The target is 5-formyltetrahydrofolate cyclo-ligase from Streptococcus.

Target sequence: MEKSRIRKSMLARLKGLSVEEREAWSEWACQAICGLLAYQEAGTIATFLSMPHELDTSYLIAQAKQDGKQVVVPKTYGKGRMVFVPYDANDLELSSFGVWEPRSDEVVEPSEIDIIHVPGLAWNEAGYRIGYGGGFYDRYLLDYQGMTVSTICDFQRYEFSEEEFDQAVRELVCYETID

Starting minibinder: QEPTTIITPKGAGRDSEAGFEANLQVMVSHAVRQIREMSSEELEAQARRLRALLEAAERSGSDGRSRRRRRRLLAAQLYYLEQLLEERRRERRQ

All structures here are modeled, so read every effect on binding as a prediction rather than a measurement.

Following the binder changes arginine 14 to asparagine and arginine 65 to glutamine, the complex is predicted to be far less stable. Neither position holds a steady target contact before or after, but binder Met38 and Leu50 lose their packing against target Leu37 and Gln40. The contacts do not readily explain so large a drop. The starting design remains the parent sequence.

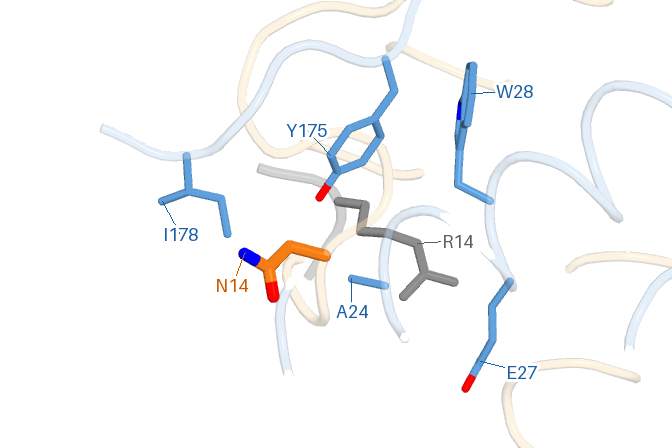
Arginine 14 to asparagine near target Ala24, Glu27 and Tyr175, with the old side chain gray, the new one orange and target residues blue. The close-ups each come from a single predicted structure, whose polar contacts are dashed; the text counts only contacts that most of the models share.

Introduced into the binder, glutamine 46 to leucine and leucine 50 to tyrosine severely compromise predicted affinity. Both original residues engage target Gln40, Gln46 by a hydrogen bond and Leu50 by packing. The candidate cannot be placed reliably on the target, perhaps because tyrosine is too bulky here, and is dropped.

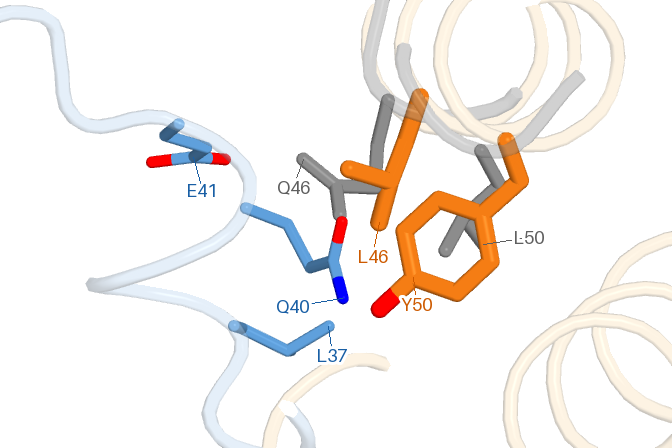
Glutamine 46 to leucine and leucine 50 to tyrosine, with target Leu37, Gln40 and Glu41.

Arginine 14 to glutamate with glutamine 77 to tyrosine: predicted binding deteriorates versus the parent sequence, which is kept. Position 14 still has no lasting contact. Binder Gln77 hydrogen-bonds to target Gln40 and the Gly35 backbone, whereas Tyr77 meets target Leu94 and Gly98 in a different binding pose. The ring probably cannot reproduce the amide's bonds.

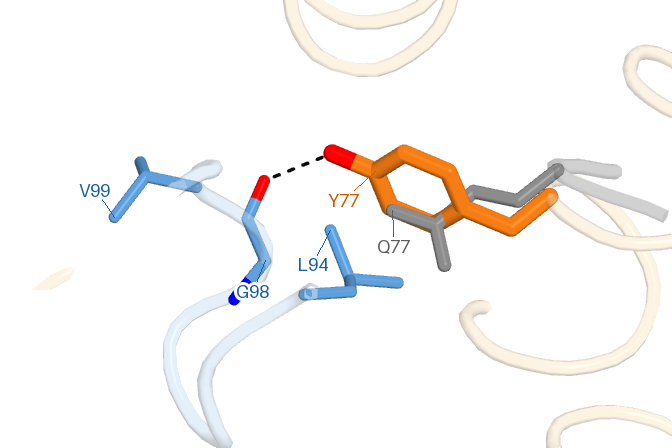
Glutamine 77 to tyrosine near target Leu94 and Gly98, with the old binder laid onto the new pose.

The candidate with alanine 56 to arginine and arginine 69 to phenylalanine outperforms the parent sequence in predicted binding. Arg56 reaches the backbone of target Asp67 with a hydrogen bond, where alanine has no steady contact. Phe69 rests against target Gln31, which arginine only grazes. Binder Arg14 also gains bonds to target Glu21 and Tyr175, so the credit cannot be assigned. Both changes are carried forward.

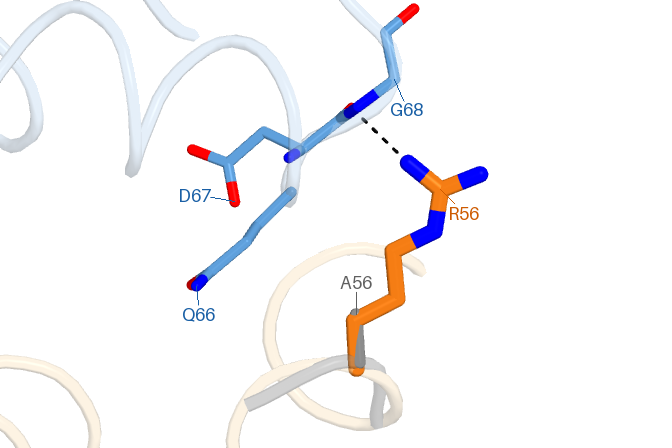
Alanine 56 to arginine, with target Gln66, Asp67 and Gly68.

Modeled binding deteriorates after histidine 30 to alanine and arginine 49 to glutamate. Ala30 gives up histidine's hydrogen bond to target Glu171. Arg49 lies against target Glu41, but Glu49 hardly reaches it, plausibly because like charges repel. Neither change is kept.

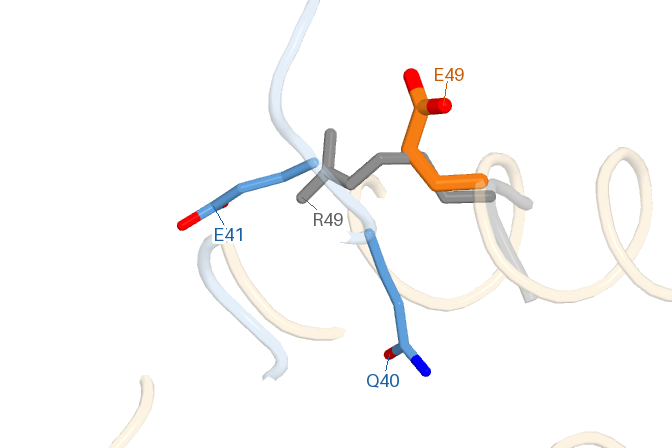
Arginine 49 to glutamate, with target Gln40 and Glu41.

Following isoleucine 35 to valine and phenylalanine 69 to tyrosine, the modeled complex is less stable. Val35 contacts target Leu37 more fully than isoleucine does, but Tyr69 loses the packing against target Gln31, and binder Ser66 loses a hydrogen bond to target Glu27. The added hydroxyl may displace the ring. The parent sequence stands.

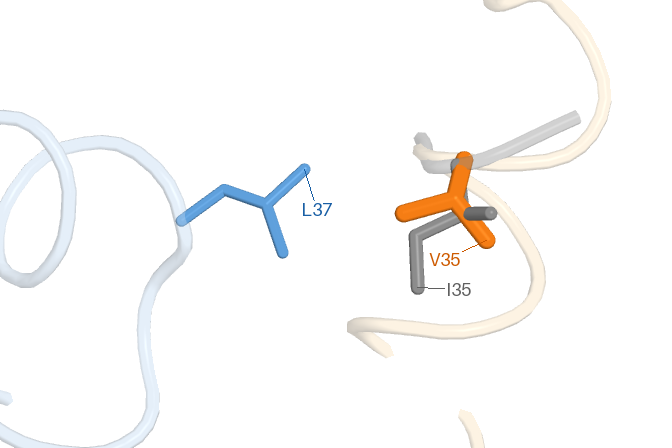
Isoleucine 35 to valine, with target Leu37.

Introduced together, glutamine 46 to leucine and arginine 49 to alanine give improved predicted affinity. Leu46 trades the hydrogen bond to target Gln40 for packing against Leu37 and Glu41, while Ala49 retains little of arginine's contact with Glu41. Nonpolar contact may repay the lost bond. Both changes join the parent sequence, and the tolerance for Leu46 casts suspicion on Tyr50 in the earlier pairing.

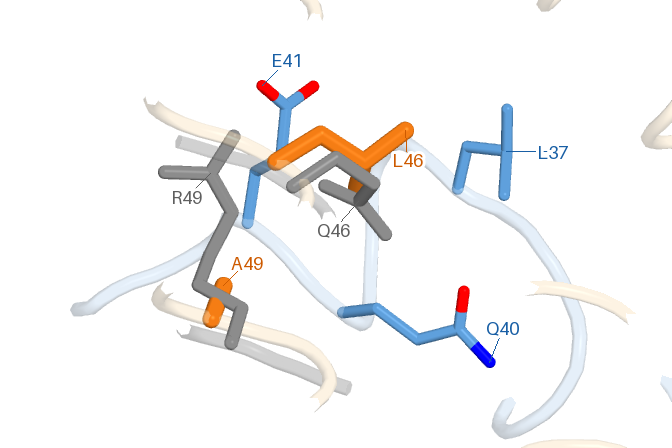
Glutamine 46 to leucine and arginine 49 to alanine, with target Leu37, Gln40 and Glu41.

Glutamine 1 to isoleucine with glutamine 77 to arginine: predicted binding deteriorates sharply versus the parent sequence. Binder Gln1 hydrogen-bonds to target Arg170, and Gln77 to target Gly35 and Gln40. Isoleucine's side chain cannot make such bonds, and arginine may be too long for glutamine's place. The candidate has no dependable docking and is discarded.

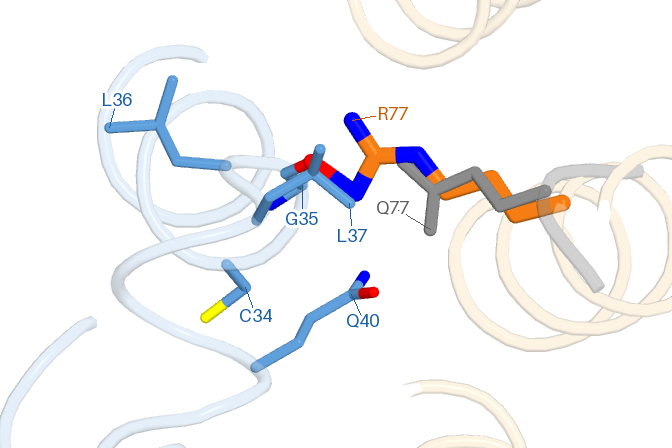
Glutamine 77 to arginine, with target Gly35, Leu37 and Gln40.

The candidate with asparagine 23 to proline and arginine 70 to asparagine falls far below the parent sequence in predicted binding. Asn23 sits against target Trp28, while Arg70 touches target Cys34 and forms a salt bridge with Asp67. Proline may distort the first helix, and asparagine lacks the charge for that bridge. The new placement is uncertain, and neither change is retained.

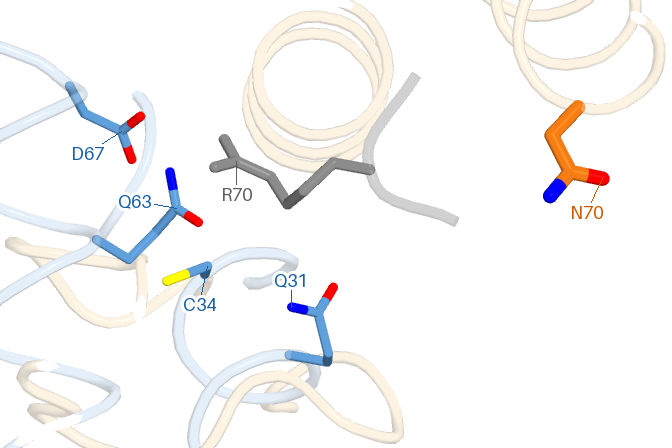
Arginine 70 to asparagine near target Cys34, Gln63 and Asp67, with the candidate laid onto the earlier pose.

Computed binding deteriorates greatly after isoleucine 6 to proline and arginine 70 to glutamate. In the parent sequence, Ile6 makes backbone hydrogen bonds with target Leu172 and Cys174. Proline lacks the amide hydrogen used in such strand pairing, and Glu70 would probably repel target Asp67. No trustworthy pose emerges, and the candidate is set aside.

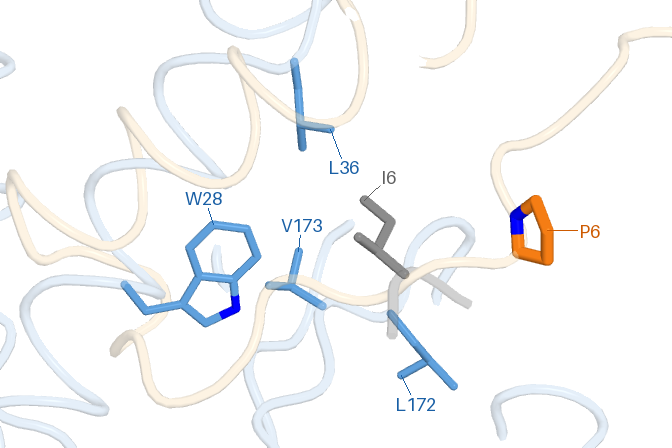
Isoleucine 6 to proline near target Leu172 and Val173, with the candidate laid onto the earlier pose.

Following lysine 10 to tyrosine and asparagine 23 to tryptophan, the complex is predicted to be about equally stable. Tyr10 loses lysine's contacts with target Glu176, Thr177 and Ile178, while Trp23 preserves the packing against target Trp28. New hydrogen bonds from binder Thr4 to target Ala126 and Val169 may compensate. The parent sequence is unchanged.

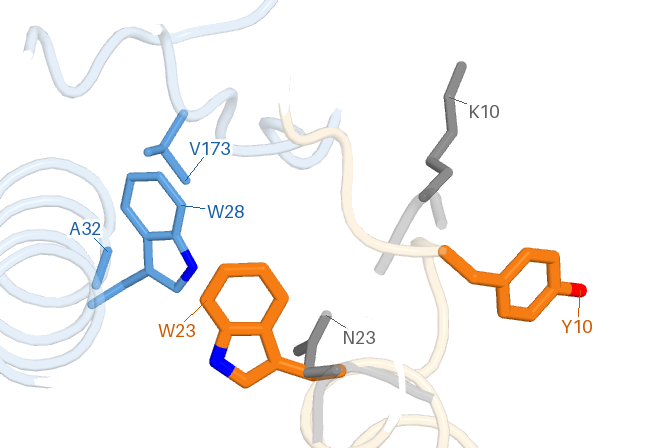
Lysine 10 to tyrosine and asparagine 23 to tryptophan, with target Trp28, Ala32 and Val173 and the old binder laid onto the new pose.

Introduced into the binder, glutamate 42 to arginine and leucine 53 to phenylalanine leave predicted affinity roughly conserved. Arg42 turns a marginal contact with target Glu41 into a salt bridge, but Phe53 loses leucine's fit against target Gln40 and Asp67. Gain and loss may cancel, and neither change is adopted.

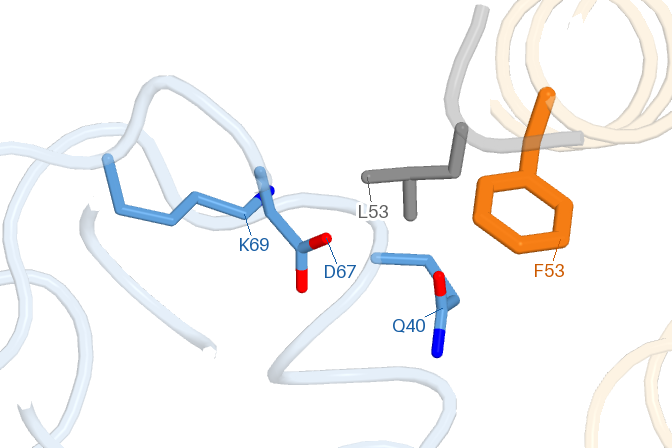
Leucine 53 to phenylalanine, with target Gln40, Asp67 and Lys69.

Proline 9 to glycine with leucine 46 to alanine: predicted binding improves over the parent sequence. Pro9 only brushes target Glu176, whereas Gly9 forms backbone hydrogen bonds with both Cys174 and Glu176, probably helped by its free amide hydrogen. Ala46 exchanges leucine's packing for a hydrogen bond from its backbone to target Glu41, and binder Thr4 gains bonds to target Ala126 and Val169. Neither change is tested alone, and both are carried forward.

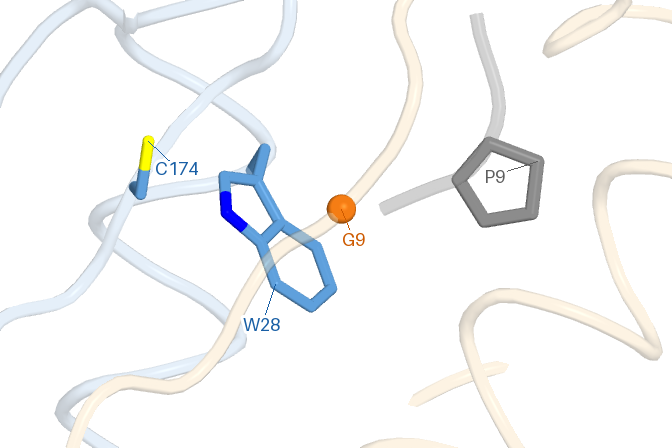
Proline 9 to glycine near target Trp28 and Cys174, with the old binder laid onto the new pose.

The candidate with aspartate 15 to alanine and alanine 45 to arginine parallels the parent sequence in predicted binding. Position 15 has no steady partner either way. Arg45 forms a salt bridge with target Glu41, which alanine scarcely reaches, and binder Arg14 gains bridges to target Glu23 and Glu27. Binder Ser66, however, loses a hydrogen bond to target Gln31. The changes are not kept.

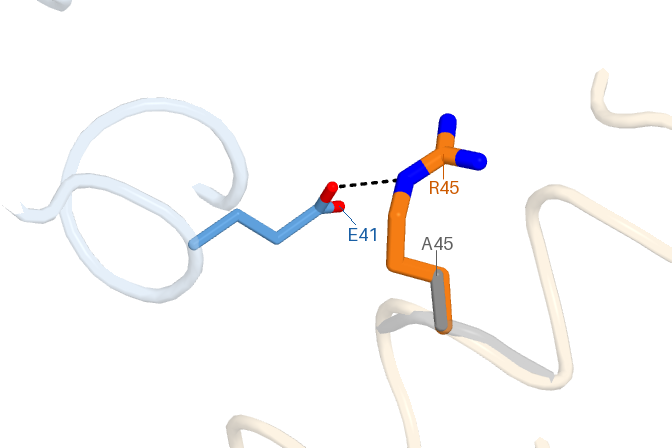
Alanine 45 to arginine, with target Glu41.

Modeled binding remains comparable after alanine 45 to arginine and tyrosine 80 to histidine. Neither residue at position 80 engages the target steadily, and Arg45 again bridges to target Glu41. That bridge seems to add little, perhaps because water competes for both charges. The parent sequence stays.

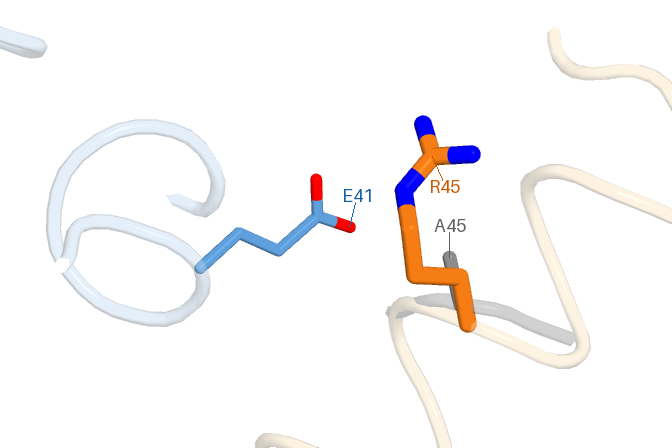
Alanine 45 to arginine beside target Glu41.

The best design overall carries proline 9 to glycine, glutamine 46 to alanine, arginine 49 to alanine, alanine 56 to arginine and arginine 69 to phenylalanine. It is predicted to bind far better than the start, with a confidently modeled interface.

Final sequence: QEPTTIITGKGAGRDSEAGFEANLQVMVSHAVRQIREMSSEELEAAARALRALLERAERSGSDGRSRRFRRRLLAAQLYYLEQLLEERRRERRQ

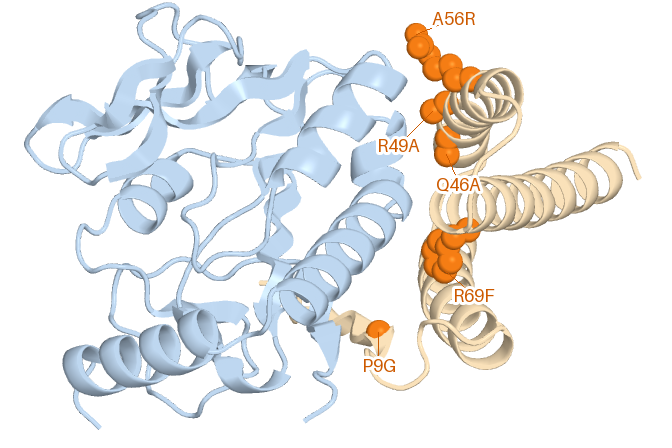
The final complex, with the target pale blue, the binder pale orange and side chains that differ from the start as orange spheres.

The predictions favor a binder that pairs its backbone with the target's Arg170 to Glu176 stretch, here through Thr5, Ile7, Gly9 and Gly11, with no proline at position 6 or 9. On the binder's helices, they favor an amide at 77 for target Gly35 and Gln40, a positive charge at 70 for target Asp67, a long hydrogen-bond donor at 56 for the nearby target backbone, and a polar residue at 30 for target Glu171. The favored packing comes from phenylalanine at 69 against target Gln31 and leucines at 50 and 53 against target Gln40, while alanine suffices at 46 and 49.

The predictions argue against replacing binder Arg14, Arg70 or Gln77, and against proline at 23, glutamate at 49 and tyrosine at 50 or 69, although each of these lessons rests on paired changes. Extra salt bridges to target Glu41 bring no clear predicted gain.